Nanobody mutations against a Streptomyces recombinase family protein

The target is a recombinase family protein from Streptomyces, possibly a single domain of it: MTEQVHGYMRAYPGTPDDEIEADQERMRAWAVGRGWELVEVHEETAEGSLAALDELVEALGRTGARSVLVPSFQHLGTNLVLQAHLVDHLLWTRGAEVHSVGAPR

The starting nanobody, numbered sequentially along its chain, is: QVKLQESGGGLVQPGESLTLSCAVSVRDAFIVRMGWYRQAPGKQREMVASIGFGGDTNYLDSVKGRFTVSRDNTKNTVKLQMNSLKPEDTAIYYCNAKAIYADELYDYWGQGTQVTVSS

Here is the predicted structure of the unmutated complex.
């Protein structure tokens, strides 16, 4: 069975379209490279909104997916404390682990 | 980096208590959640208890009410108080930390400590 994964990213007004498309493609390529299915990418389109995060949590409950992709952890927040809160929230509520696809290892 | 070292395992009788302790050393990482896992012979490793950096706890259903996980940030330790121990609690217990390091989430593990509850 193919493992299912969800994506989460920021796509605020003013972000260049090619940057958004590159982030989407990196997440898709990361999933394909592991034989995983990227079923949905949830995009925050307004600064200060958590609407897409709420959608992600609900979608994880529906699909049972245990993995979330982000372009980098900065898409979760501007500092480590905020990043840790959101990472822990996904772990605690859905058992879902976050993977960064943006930076080469 | 995160380094973990467990202590406190041993052999006890049913109904007795044990306290496991995990010494934590952290450098260049942010710990998101810590916990205790166990693995009995022939079985998969399972989460027993975890605690987030904000204090939220989670427990395996079969240990709720008997086990308590806690953190002491001043001593950089995580403890598991195990009360009313049963033979089915026999396993190697591992300390675990999930931490953000270099834009990625990693799991760190201790070496394990044996807990044996006589049948």
């Amino acid at each position: 069975m193919t493992e299912q994964v969800h994506g989460y990213m920021r796509a605020y007004p003013g972000t260049p379209d090619d940057e958004i498309e590159a982030d989407q493609e990196r997440m898709r390529a990361w999933a394909v490279g592991r034989g995983w299915e990227l079923v949905e990418v949830h995009e925050e389109t307004a600064e200060g909104s958590l609407a897409a995060l709420d959608e992600l949590v609900e979608a994880l409950g529906r699909t049972g997916a245990r993995s979330v992709l982000v372009p980098s952890f900065q898409h979760l927040g501007t500092n480590l404390v905020l990043q840790a809160h959101l990472v822990d929230h996904l772990l605690w509520t859905r058992g879902a682990e976050v993977h960064s696809v943006g930076a080469p290892r | 980096q995160v380094k973990l070292q467990e202590s406190g395992g041993g052999l006890v009788q049913p109904g007795e208590s044990l306290t496991l302790s995990c010494a934590v050393s952290v450098r260049d990482a942010f710990i998101v959640r810590m916990g205790w896992y166990r693995q009995a012979p022939g079985k998969q490793r399972e989460m027993v208890a975890s605690i987030g950096f904000g204090g939220d706890t989670n427990y395996l259903d079969s240990v709720k009410g008997r086990f308590t996980v806690s953190r002491d940030n001043t001593k950089n330790t995580v403890k598991l108080q195990m009360n009313s121990l049963k033979p089915e609690d026999t396993a190697i217990y591992y300390c675990n930390a999930k931490a953000i390091y270099a834009d990625e989430l990693y799991d760190y593990w201790g070496q394990g400590t044996q807990v044996t509850v006589s049948s």

All structures and effects described here are computed predictions, not measurements, and real binding may differ.

The first candidate combines V32A in CDR1 with D103V in CDR3. V32 rests against target A84, V87 and D88, while D103 touches target S72 and hydrogen-bonds to S100 and the F73 backbone. The modelled interaction gets much weaker, and no reliable binding pose emerges. Lost nonpolar bulk, lost hydrogen bonds or both could be responsible.

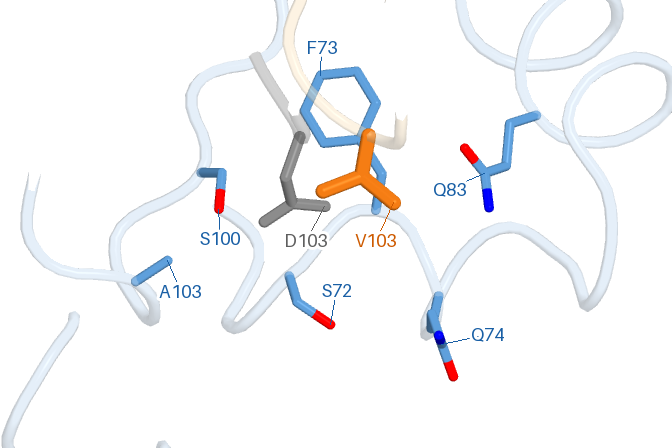
D103V laid onto the earlier design's pose, with the old side chain in gray, the new one in orange and target residues, including S72, F73 and S100, in blue. Throughout, dashed lines are the polar contacts of just the one model drawn; the description keeps to bonds found in a majority of the models.

E104Y replaces a CDR3 glutamate that forms a salt bridge with target R105 and a hydrogen bond to the target's S100 backbone. It is predicted to diminish binding. The tyrosine only grazes target F73 and S100, and its neutral ring probably makes a poor substitute for the carboxylate.

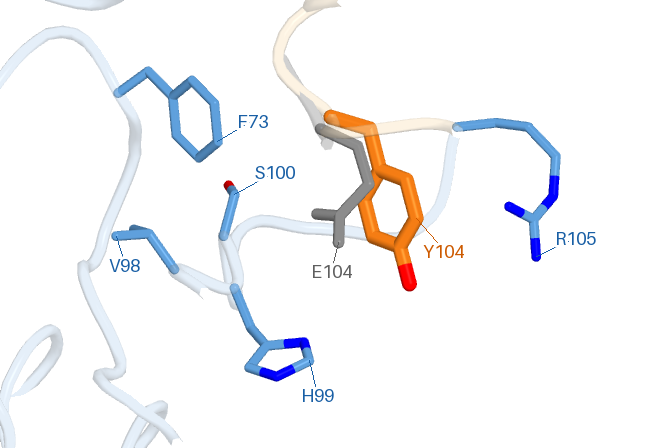
E104Y with target F73, S100 and R105.

R33K changes the CDR1 arginine that pairs with target D88. The swap is computed to be unfavorable. Lysine keeps the charge but hardly reaches D88, and although binder F53 gains contacts with V81 and D88, binder K98 loses L91. Arginine's longer reach and broad guanidinium group seem to suit this salt bridge better.

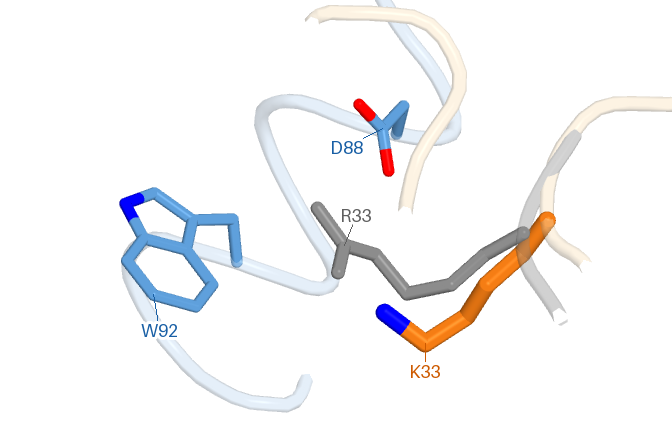
R33K with target D88 and W92.

The next candidate pairs E104L with L105V in CDR3, removing the glutamate that binds target R105 and S100 and shortening a leucine that lies against target V87. The modelled interaction weakens. L104 now touches target A103 and V105 touches F73, while binder F53 loses A84 and I100 loses L80. The missing carboxylate may matter again, but the two effects cannot be separated.

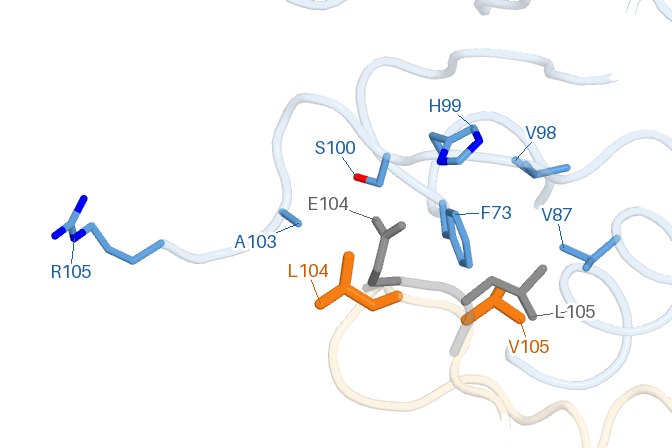
E104L and L105V with target F73, V87, S100 and R105.

In CDR2, D56S replaces an aspartate that only brushes target W92. This is predicted to boost binding, and the candidate becomes the best design so far. S56 settles against W92, and the backbone of binder T57 gains a hydrogen bond to that tryptophan. Removing a negative charge near the indole ring and acidic D88 plausibly lets the loop approach more closely.

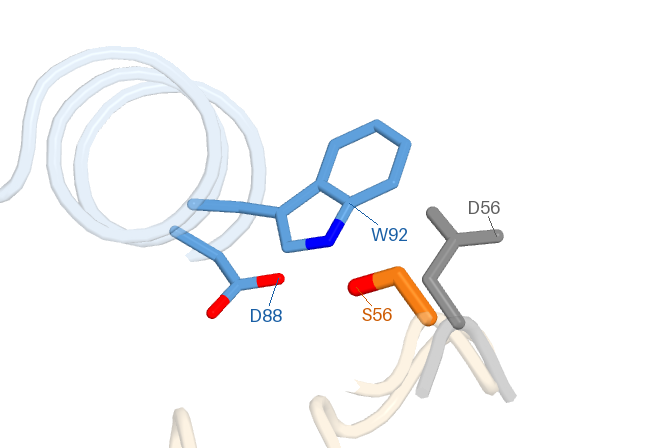
D56S with target D88 and W92.

I100V trims a CDR3 isoleucine nestled among target F73, L80, Q83 and A84. Predicted binding falls sharply, leaving no dependable pose. Valine is just one carbon smaller, which suggests that this largely hydrophobic patch needs to be filled precisely.

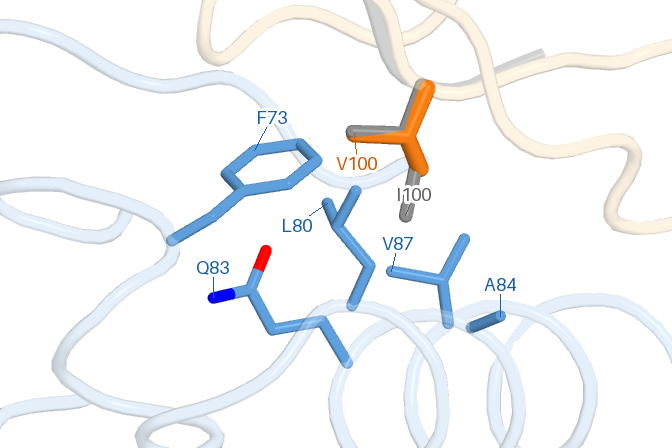
I100V with target F73, L80, Q83 and A84.

S56R and Y106L come together. S56 lies against target W92, whereas Y106 in CDR3 has no consistent target contact. The modelled interaction gets stronger, and both mutations enter the best design so far. R56 keeps the W92 contact and adds a salt bridge to target D88, though binder D103 loses its backbone hydrogen bond to S100. L106 makes no lasting contact either. The arginine offers the more visible explanation, but neither mutation is tested alone.

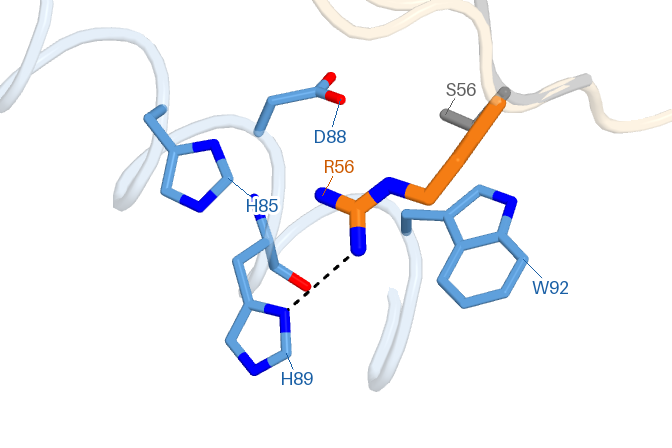
S56R with target H85, D88, H89 and W92.

D103S with L105D alters the CDR3 aspartate that hydrogen-bonds to target F73 and S100, and the leucine now touching F73 and V87. The pair is computed to be strongly unfavorable, with no trustworthy pose. Serine may be too short to keep the hydrogen bonds, and a charge at 105 may sit badly on a nonpolar surface.

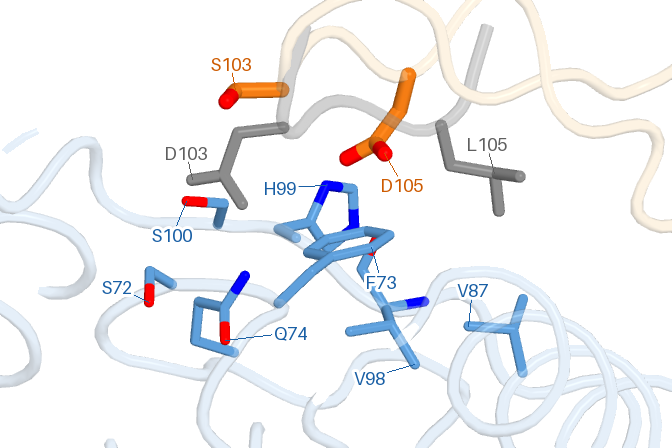
L105D and D103S laid onto the earlier design's pose, with target F73, V87 and S100.

D107S removes a CDR3 negative charge lying close to the target's acidic E97. It is predicted to boost binding and is carried into the best design so far. S107 has no persistent target contact, so relief of charge repulsion is the likely benefit. Elsewhere, binder F53 gains contact with D88 and N58 hydrogen-bonds to the W92 backbone, while F30 loses V81.

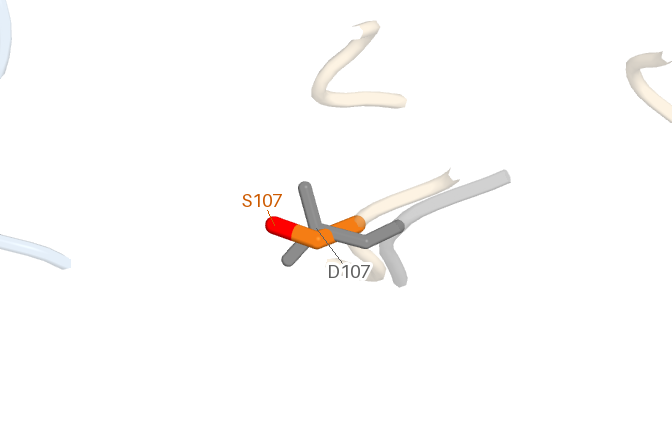
D107S, with no target residue close enough to be drawn.

R56L replaces the CDR2 arginine, which in the current model touches target W92 without the D88 salt bridge. Predicted binding is essentially unchanged, so R56 stays. Leucine lies against W92 too, suggesting that contact with the ring matters more here than positive charge.

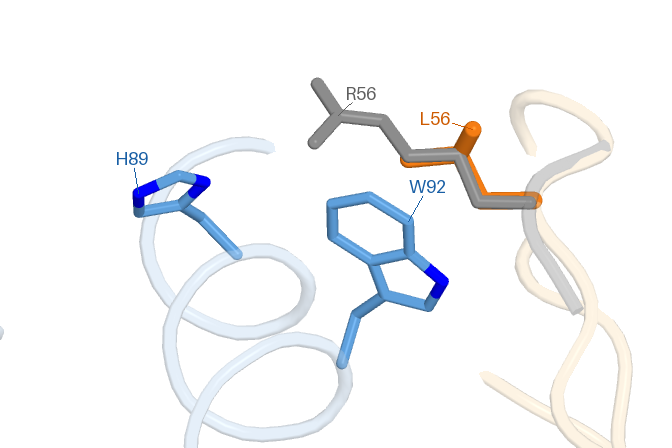
R56L with target H89 and W92.

N58M in CDR2 is joined by D103L in CDR3. N58 hydrogen-bonds to the backbone of target W92, and D103 to target F73 and S100. The modelled interaction becomes far weaker. M58 simply leans on W92 and L103 on target P104, while binder R33 loses L91 and F53 loses D88. Both mutations trade hydrogen bonds for nonpolar contact, and either could account for the drop.

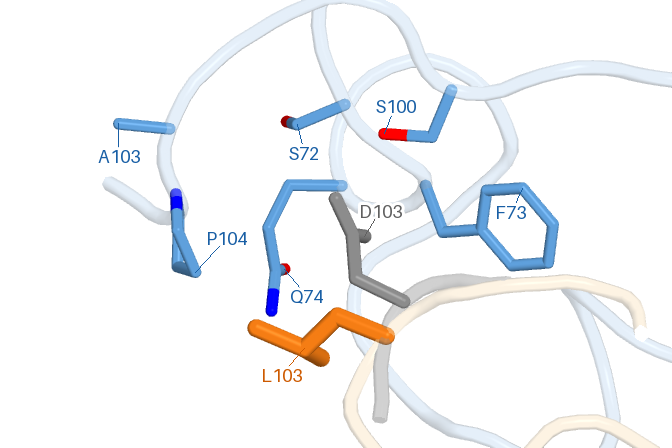
D103L with target S72, F73, S100 and P104.

I100T puts a smaller, polar residue in place of the isoleucine that contacts target F73, L80, Q83 and A84. It is predicted to diminish binding. Threonine retains only F73, consistent with an underfilled patch, although the contacts do not explain why it costs less than valine did.

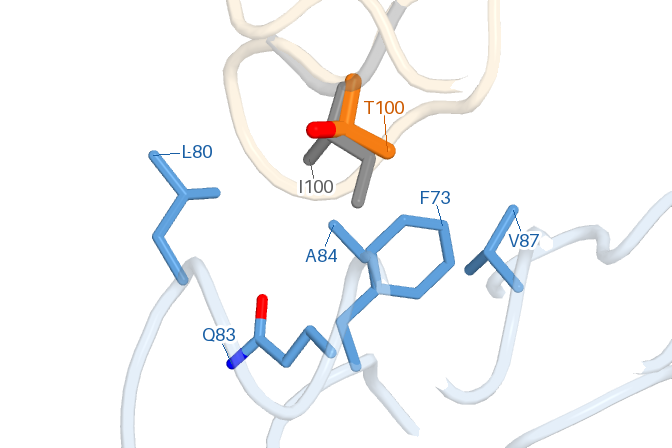
I100T with target F73, L80, Q83 and A84.

I100F offers the same target patch an aromatic ring in place of isoleucine. The computed effect is very unfavorable. Phenylalanine keeps all the old partners and adds V87, yet binder R33 loses L91, F53 loses D88 and N58 loses its hydrogen bond to W92. The bulkier ring may displace the rest of the nanobody, so extra local contact need not mean a better fit.

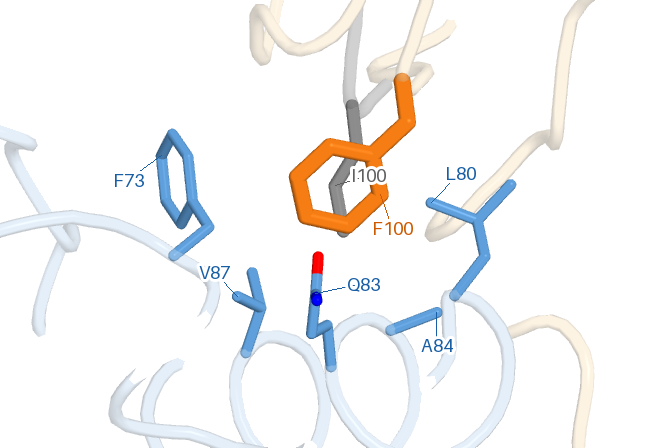
I100F with target F73, L80, Q83, A84 and V87.

D103F changes only the aspartate that touches target S72 and hydrogen-bonds to F73 and S100. The modelled interaction gets weaker. The ring contacts target P104 and none of the former partners. This single mutation supports the idea that the site prefers a hydrogen-bond acceptor to a hydrophobic group.

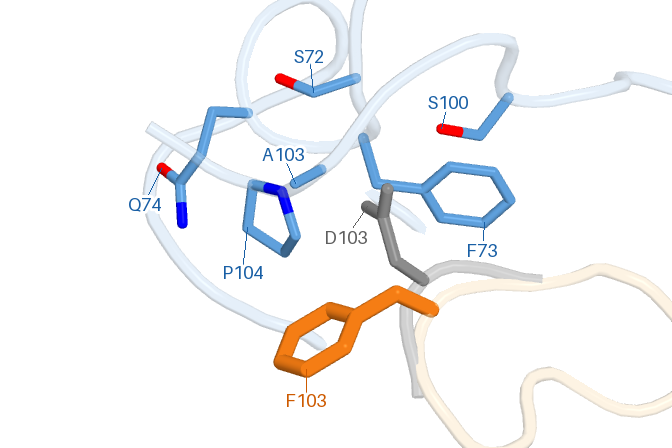
D103F with target S72, F73, S100 and P104.

F53P and R56G both fall in CDR2, where F53 covers target A84, H85 and D88, and R56 lies against W92. Together they are predicted to diminish binding greatly. Proline keeps H85 and D88 but loses A84, and glycine has no stable contact. Binder T57 loses its hydrogen bond to W92, V32 loses V87 and R33 loses L91, suggesting a shift beyond the mutated sites.

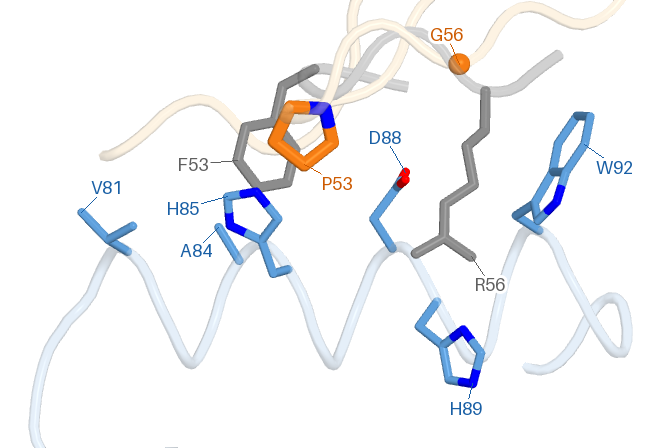
F53P and R56G with target A84, H85, D88 and W92.

F53P is then tried by itself, again removing the ring over target A84, H85 and D88. It too is computed to be highly unfavorable, so the proline is enough for a large loss. The A84 contact disappears, as do the hydrogen bonds from binder T57 and N58 to W92. Proline probably covers less of the helix and may also distort the loop.

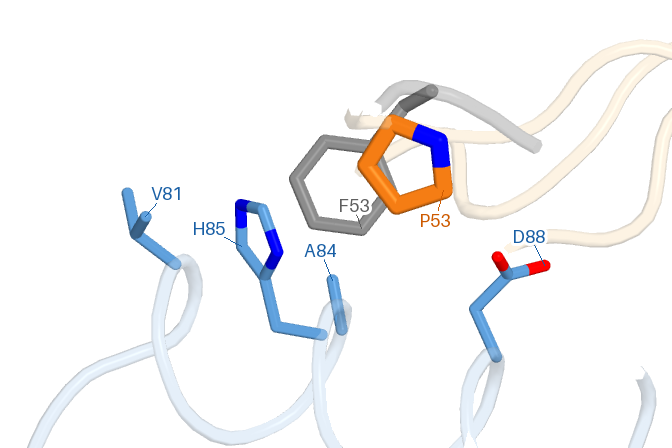
F53P with target A84, H85 and D88.

Another candidate combines V32L with R56T, changing the valine against target A84, V87 and D88 and the arginine against W92. Modelled binding weakens drastically, and no credible pose is found. Since position 56 accepts serine, arginine and leucine, crowding by the larger residue at 32 is the likelier cause, though this is not isolated.

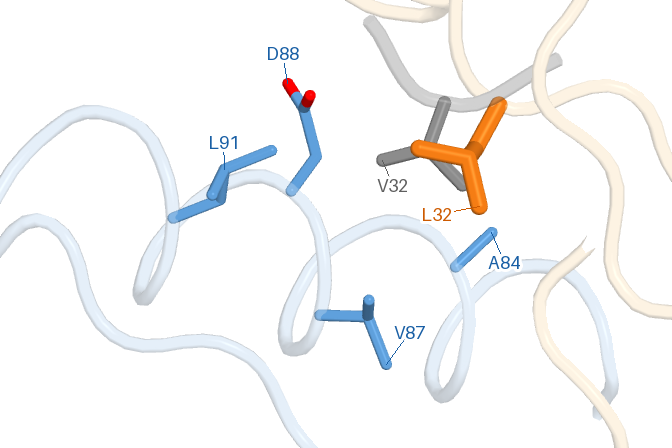
V32L with target A84, V87, D88 and L91.

G52L in CDR2 is paired with L105V in CDR3. G52 makes only slight contact with target D88, while L105 touches target V87 and E97. The pair is predicted to diminish binding severely, and the nanobody has no well-defined placement. There may be no room for leucine at 52, and the shorter side chain at 105 could also contribute.

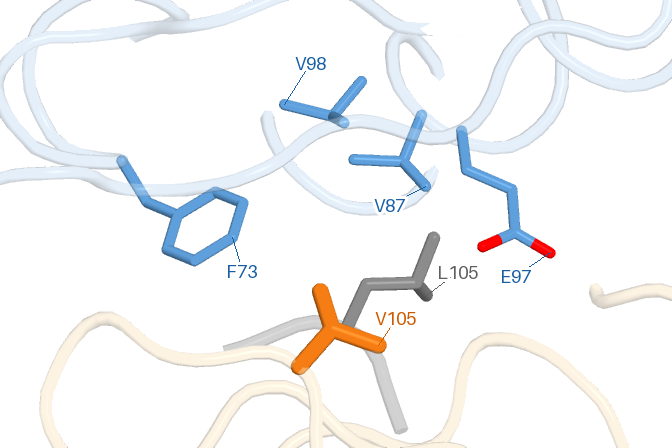
L105V with target F73, V87 and E97.

G52S adds a small side chain to the glycine that skims target D88. The modelled interaction gets much weaker. Serine still hardly touches D88, but binder R33 loses L91 and W92, and F53 loses D88. Even a small side chain seems to disturb its neighbors, perhaps through crowding or because the loop needs glycine's backbone freedom.

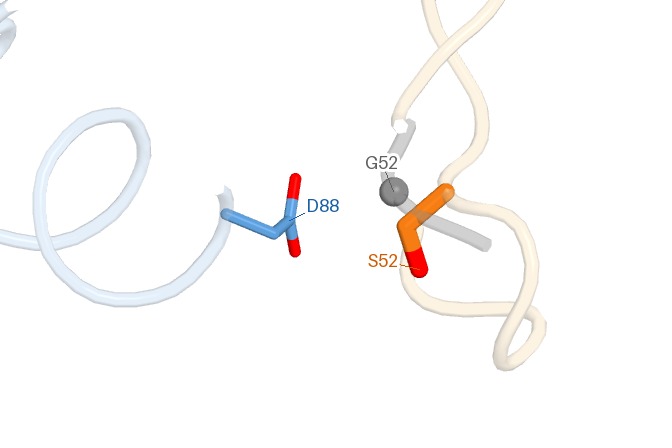
G52S with target D88.

The best design overall carries D56R (reached through serine), Y106L and D107S. It is predicted to bind much more strongly than the start, with a confidently modelled interface. Its sequence is: QVKLQESGGGLVQPGESLTLSCAVSVRDAFIVRMGWYRQAPGKQREMVASIGFGGRTNYLDSVKGRFTVSRDNTKNTVKLQMNSLKPEDTAIYYCNAKAIYADELLSYWGQGTQVTVSS

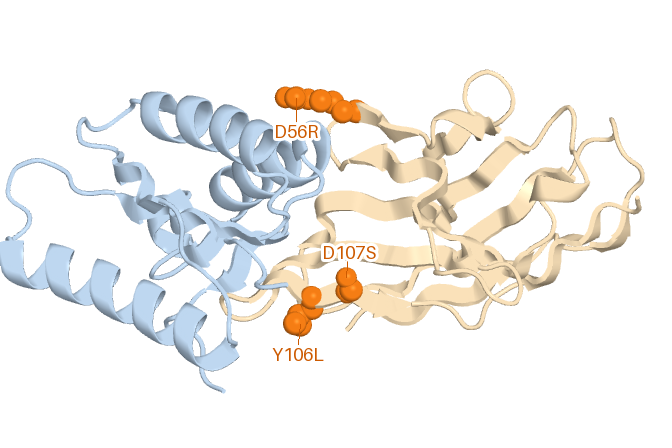
The whole final complex, with the target in pale blue, the binder in pale orange and the side chains that differ from the start as orange spheres.

The predictions favor a binder that closely fits the target's helical surface from L80 to W92, together with nearby F73. Isoleucine at binder position 100 suits the patch formed by F73, L80, Q83 and A84, where both smaller and larger replacements fare worse. Arginine at 33 pairs with target D88, phenylalanine at 53 covers A84 and H85, and glycine is preferred at 52. F30, V32 and L105 add nonpolar contact along the helix, and K98 pairs with target E97, though none of these is tested alone.

Around the edges, the models favor aspartate at 103 for hydrogen bonds to target F73 and S100. Glutamate at 104 also does better than its replacements, although its starting salt bridge is absent from the final model. Target W92 takes hydrogen bonds from binder T57 and N58 and side-chain contact from position 56, where arginine and leucine do about equally well. The changes to avoid are negative charge at 56 or 107, near target D88 and E97, proline at 53, any side chain at 52, and hydrophobic replacements for the hydrogen-bonding residues of CDR3.